# A helical minibinder on an OB-fold domain

The starting design is an 87-residue minibinder that lays its first helix across the strands of its target, an OB-fold nucleic acid binding domain-containing protein from Flavobacteriaceae. Its second helix reaches a neighbouring target loop. All structures here are computer models, and the effects on binding are predicted from them rather than measured.

Target sequence: MEAKPEVYLNAETLISHFKNKDENFLEAEKIVSIEGTIKEINSLNNRMTILLEGGVDESACVICDMQTDQTKGLKKFKPKDTIRLKGVFKGFLKDAIFLNCVISQRKINE

Starting binder sequence: DSENLSPEQRRKLRVEVDKYVIAAWVYKTKAAQEKDKSKKKALKKIIKELPKEFLASLREAGFSFDDMDEEELEEVEEMLKDDEDDD

A model of the two together, with the target as the first chain:
Amino acid sequence: MEAKPEVYLNAETLISHFKNKDENFLEAEKIVSIEGTIKEINSLNNRMTILLEGGVDESACVICDMQTDQTKGLKKFKPKDTIRLKGVFKGFLKDAIFLNCVISQRKINE
Amino acid sequence: DSENLSPEQRRKLRVEVDKYVIAAWVYKTKAAQEKDKSKKKALKKIIKELPKEFLASLREAGFSFDDMDEEELEEVEEMLKDDEDDD
Repeated sequence: MEAKPEVYLNAETLISHFKNKDENFLEAEKIVSIEGTIKEINSLNNRMTILLEGGVDESACVICDMQTDQTKGLKKFKPKDTIRLKGVFKGFLKDAIFLNCVISQRKINE
Repeated sequence: DSENLSPEQRRKLRVEVDKYVIAAWVYKTKAAQEKDKSKKKALKKIIKELPKEFLASLREAGFSFDDMDEEELEEVEEMLKDDEDDD
């Protein structure tokens, strides 16, 4: 994915805003650089998703649906690792949802 | 049915479809891989409620199944599919 992110966020900040009913915090279809602690990595039928923790004692998480070419890069990651992703925000249901995600190799503050 | 959605309405409908279809896939995948029976049961409850929540969201926004295009309908039908029939 070559598009530059429009917004740089961490998962806990995103979840906190939507849990506080700040629905205007992030508009659907925005390209976001999202970082967080991996809660879970799911893989089934050549489809992979990464769930990022929404905070201590927070059940809501950030669901990141990964592009199919990201599988090899994900092999080095495990739950509790920190990861940075870039994807398209689709909205918030019980969790925040991102599509077309890729692993970002660049640091936000560097 | 000659009702046509504006470009903005079309975009909003697609966002709703994408959001629920992906959520359903993720929760079904988590449930299939979950070893804890209590957590698995909770996931299955969420999965059963998603179709109703989707339909409610569509009606609240003023959309219906008639507004969806062929691709959207296929994705939604897969989301609505009974897991029992697939197994």

Along helix 1, binder D18 pairs with target K90, while binder W25 and V26 cover a patch formed by target L44, R47, T49, L51 and I63. Farther along, binder K30 pairs with target E40. Mutations always refer to the binder, and each design is built on and compared with the current lead, initially the starting design.

## Helix 1 and the target's L93–D95 loop

The first design, R11F, replaces a helix 1 arginine that only grazes target E29. Predicted affinity decreases sharply, and the model cannot place the binder reliably. Losing a positive charge near a glutamate may matter, though so faint a contact hardly explains so large an effect.

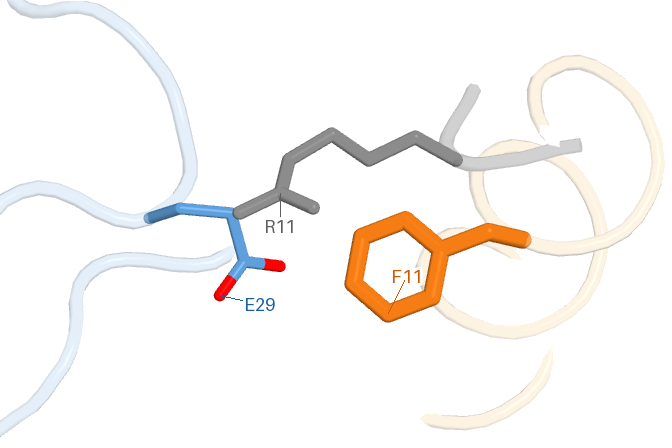
R11F beside target E29, with the old side chain in gray, the new one in orange and target residues in blue. In every panel, a dashed line is a polar contact in that particular model; the discussion ignores those that don't recur across predictions.

E53K reverses the charge of a helix 2 residue that forms a salt bridge with target K94. The modelled interface improves, making this the current lead. K53 lies against target L93 and K94, binder Y27 also meets K94, and binder K19 trades its contact with target L93 for a hydrogen bond to the backbone of target F92. Binder V15 leaves target A28. The new fit around the loop apparently outweighs the lost charge pair.

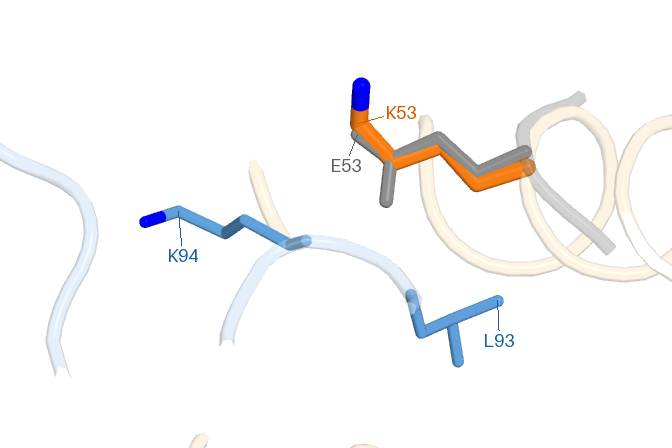
E53K with target L93 and K94, the old binder overlaid on the new pose.

K19A shortens the helix 1 lysine that touches target K90, G91 and I97 and hydrogen-bonds to the F92 backbone. This design underperforms badly in silico, with no dependable binding pose. Alanine has neither the reach nor the side-chain amine to keep all those interactions, which probably accounts for the loss.

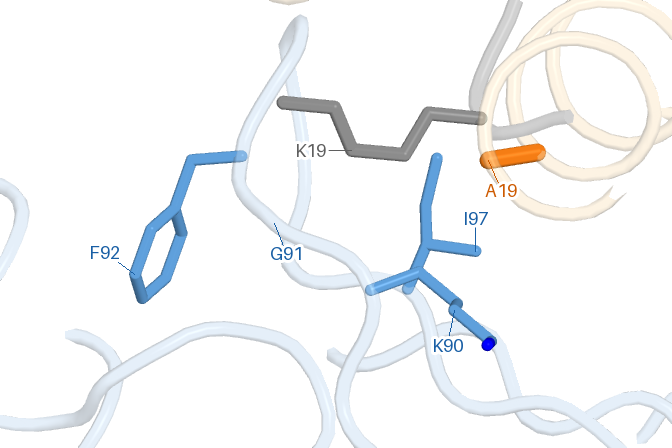
K19A with target K90, G91, F92 and I97.

D66A removes a negative charge from a binder loop that has no consistent contact with the target. Predicted affinity increases, and the mutation joins E53K in the current lead. The alanine makes no lasting contact either, so the contacts leave this gain unexplained.

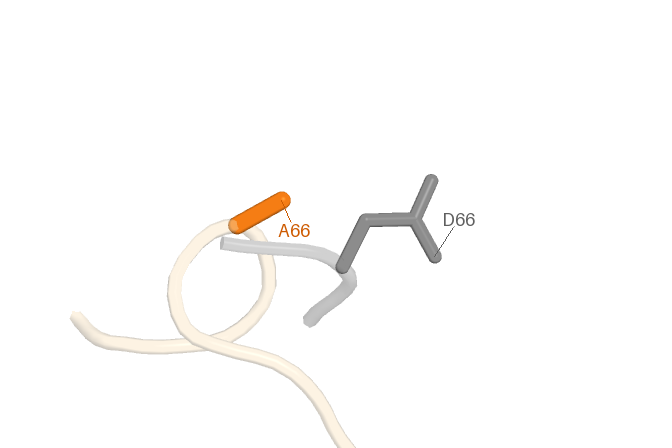
D66A, with the old binder overlaid on the new pose and no target residue near enough to draw.

## The face and flanks of helix 1

D18P puts proline at a position that rests against target L99 in the current lead. The modelled interface deteriorates severely. Proline still touches L99, but binder K19 loses its hydrogen bond, K30 its packing against target E40, and K53 its contact with target L93. New contacts from binder V15 to target A28 and binder K19 to target L93 do not compensate. Proline lacks a backbone NH and probably distorts the helix.

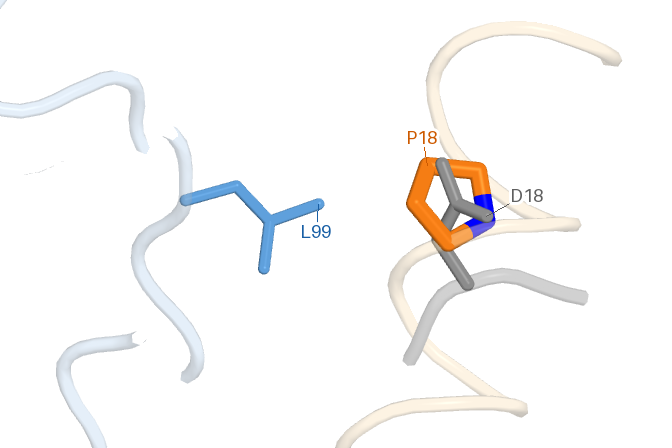
D18P with target L99.

Y20R exchanges an aromatic ring lying against target L93 for a flexible, charged side chain. Predicted affinity decreases steeply, and the binder's placement becomes uncertain. Arginine is plausibly a poor partner for the nonpolar leucine.

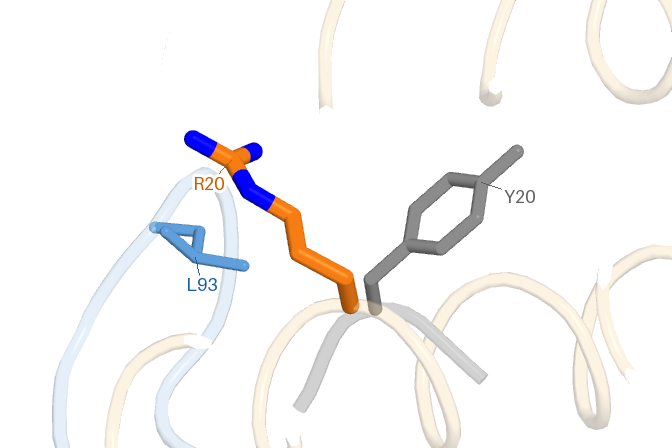
Y20R with target L93.

Y20W/I46L enlarges that same ring and reshapes a helix 2 residue that contacts target K94. The pair underperforms by a wide margin in silico, and no trustworthy pose emerges. The fit around the loop may be sensitive to shape, but neither mutation can be blamed individually.

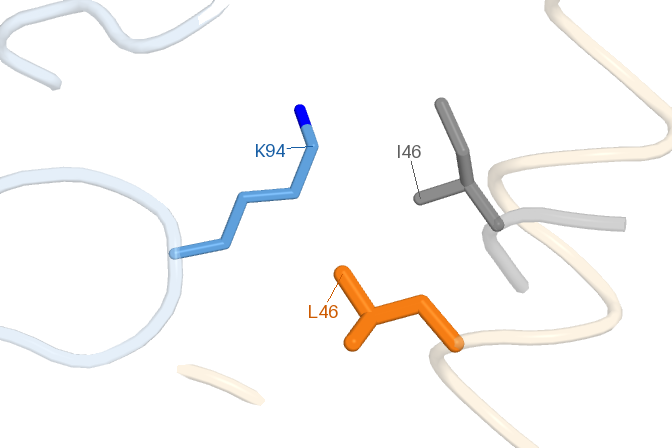
The I46L mutation of the pair, with target K94.

V21D adds an acid at a helix 1 position with no persistent target contact. The modelled interface deteriorates, even though D21 forms a salt bridge with target R47. Aspartate is a poor helix former and is costly to shield from water, so the new pair may not repay its price.

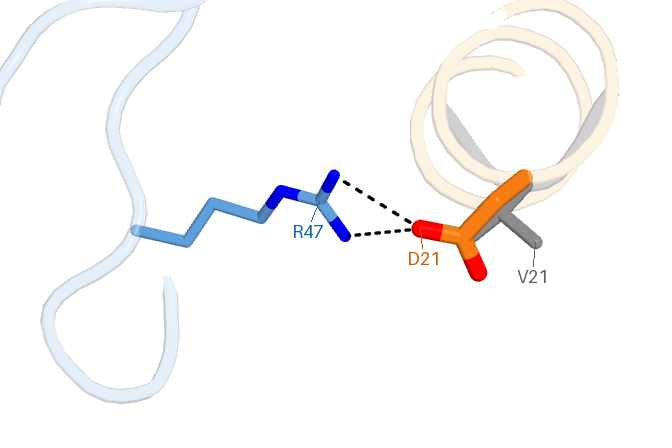
V21D with target R47.

R11T returns to the arginine that brushes target E29, this time with a small polar replacement. Predicted affinity decreases. Threonine makes no regular target contact, and binder V15 loses touch with target K90. Both replacements tried at position 11 remove a positive charge and fare worse, suggesting that arginine contributes more than its light contact implies.

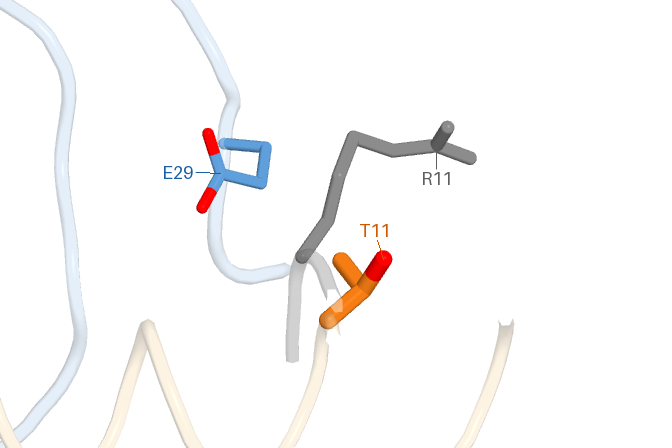
R11T with target E29.

## Side chains facing target K94

Y27F removes the hydroxyl from a helix 1 tyrosine that lies against target K94 and hydrogen-bonds to both K94 and D95. The modelled interface deteriorates markedly. The ring still touches K94, but the hydrogen bonds are gone. Since only the hydroxyl differs, those bonds very likely anchor the binder to this loop.

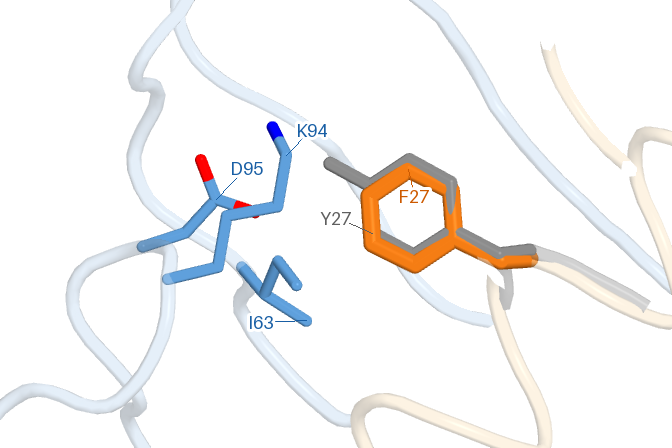
Y27F with target I63, K94 and D95.

K53R keeps the positive charge at the position touching target L93 and K94. It underperforms the current lead in silico. Arginine retains both neighbours, while binder V15 loses its contact with target K90. Positive charge alone is evidently not enough, and lysine's slimmer tip may fit better here.

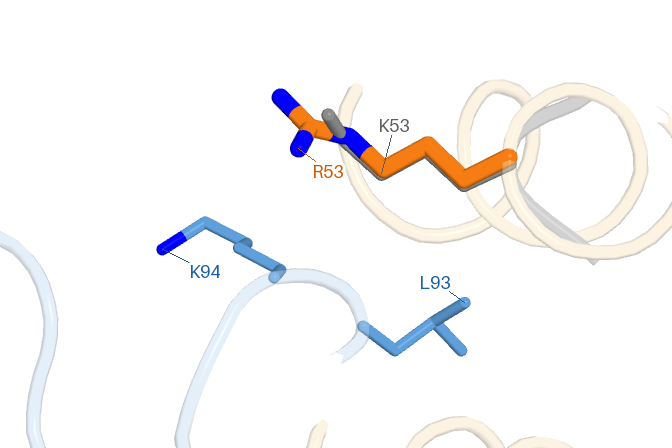
K53R with target L93 and K94.

## Across the target's strands and their edges

I22T/E71K changes a helix 1 isoleucine that contacts target D65 and L99, along with a helix 3 glutamate that has no stable target contact. Predicted affinity increases, and both mutations enter the current lead. T22 sits against target I97 and L99, while K71 still has no regular partner. Binder D18 regains its salt bridge with target K90, and target N42 gains a hydrogen bond to the backbone of binder V26 and a contact with binder T29. The smaller threonine may let the helix seat better, but the two mutations' contributions cannot be separated.

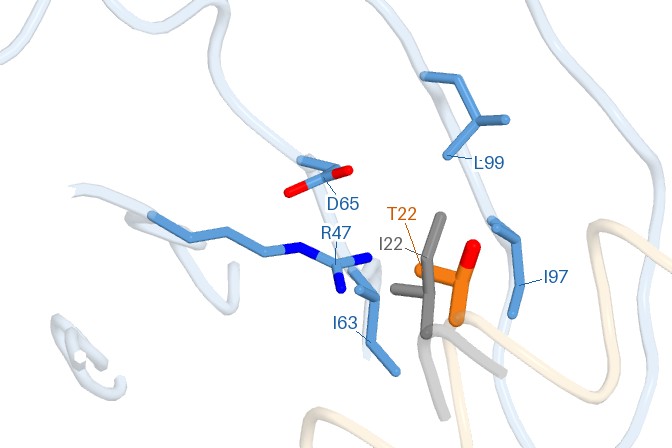
The I22T mutation of the pair, with target R47, I63, D65, I97 and L99.

T29V swaps a hydroxyl for a methyl on a helix 1 residue touching target N42 and L44. Predicted affinity is essentially unchanged, and the current lead keeps threonine. Valine holds on to L44, but both the N42 contact and binder V26's hydrogen bond to N42 disappear. Those interactions may be minor, or offset by a more nonpolar contact with the leucine.

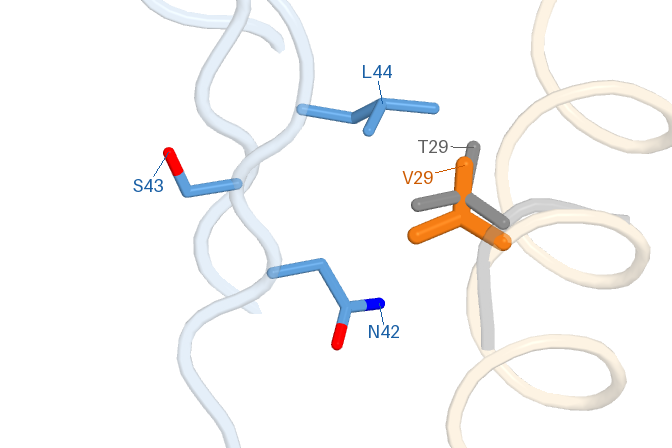
T29V with target N42, S43 and L44.

K19A/Y20F alters the lysine that now spans target K90, G91, F92 and I97, and the tyrosine that now only skims target L93. The design underperforms in silico. A19 keeps K90 and I97 but loses G91 and F92, including the hydrogen bond, while F20 skims L93 as before. This fits the earlier K19A loss, although the milder decline cannot be credited to Y20F because the current lead has changed in between.

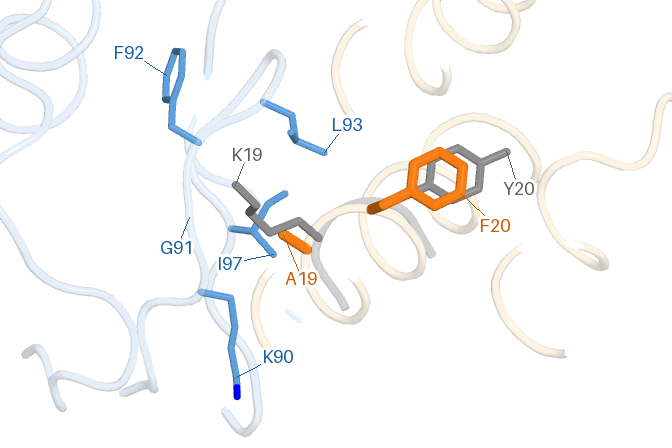
K19A/Y20F with target K90, G91, F92, L93 and I97.

L50D places a charge on helix 2, where leucine lightly touches target L93 and K94. Predicted affinity decreases drastically, and the model finds no convincing pose. The leucine may help hold the binder's helices together, a nonpolar role that aspartate would fill poorly.

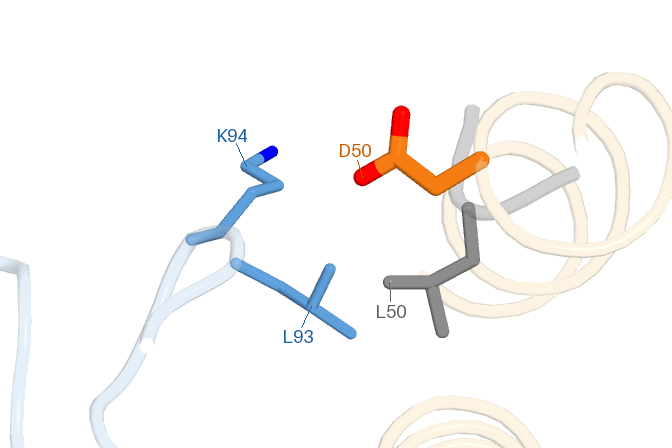
L50D with target L93 and K94.

V15T adds a hydroxyl to a helix 1 position that contacts target E29 and K90. The modelled interface holds about level, so the mutation is not carried forward. T15 hydrogen-bonds to E29 and still touches K90, which binder D18 now also leans against. The new bond may simply replace bonds to water.

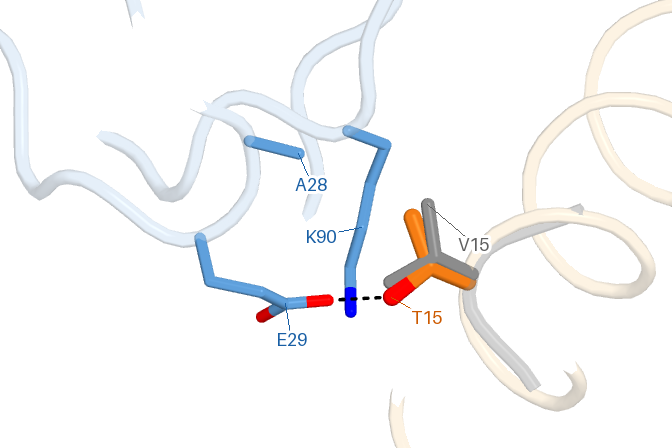
V15T with target A28, E29 and K90.

## What this target wants from a binder

The best design overall carries I22T/E53K/D66A/E71K. It far outperforms the starting design in silico, and its interface is modelled with confidence.

Final binder sequence: DSENLSPEQRRKLRVEVDKYVTAAWVYKTKAAQEKDKSKKKALKKIIKELPKKFLASLREAGFSFADMDEKELEEVEEMLKDDEDDD

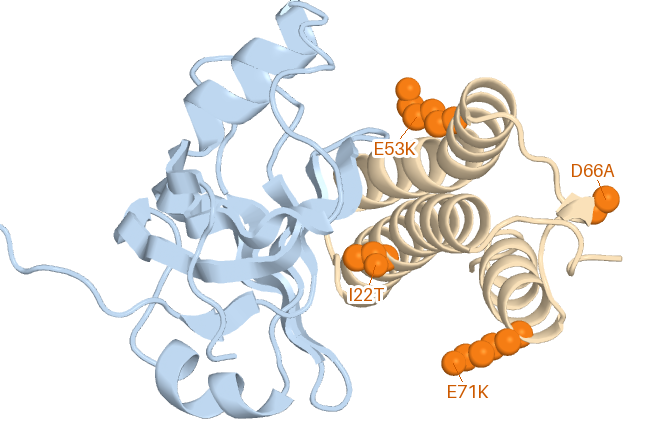
The final complex, with the target in pale blue, the binder in pale orange and side chains that differ from the start as orange spheres.

The predictions favor an unbroken first helix with polar anchors at the target's loop. Binder Y27 needs its hydroxyl for target K94 and D95, and position 19 favors a long lysine reaching the target F92 backbone. On helix 2, lysine at 53 is preferred to glutamate or arginine. The models also favor keeping binder R11, Y20 and L50, despite their light contacts.

Across the strands, binder W25 and V26 supply nonpolar cover, while binder D18 and K30 pair with target K90 and E40. Of these four, only D18 is tested, and only with proline. Binder positions 15 and 29 accept either valine or threonine. T22 fits beside target I97 and L99, though its benefit is seen only together with E71K. Both D66A and E71K remove an acid away from the interface, a hint that a less negative binder is favored.

The predictions argue against proline at binder position 18, aspartate at 21 or 50, and trimming the side chains at 19 and 27. They also caution against adding a salt bridge or hydrogen bond for its own sake, since neither V21D nor V15T raises predicted affinity.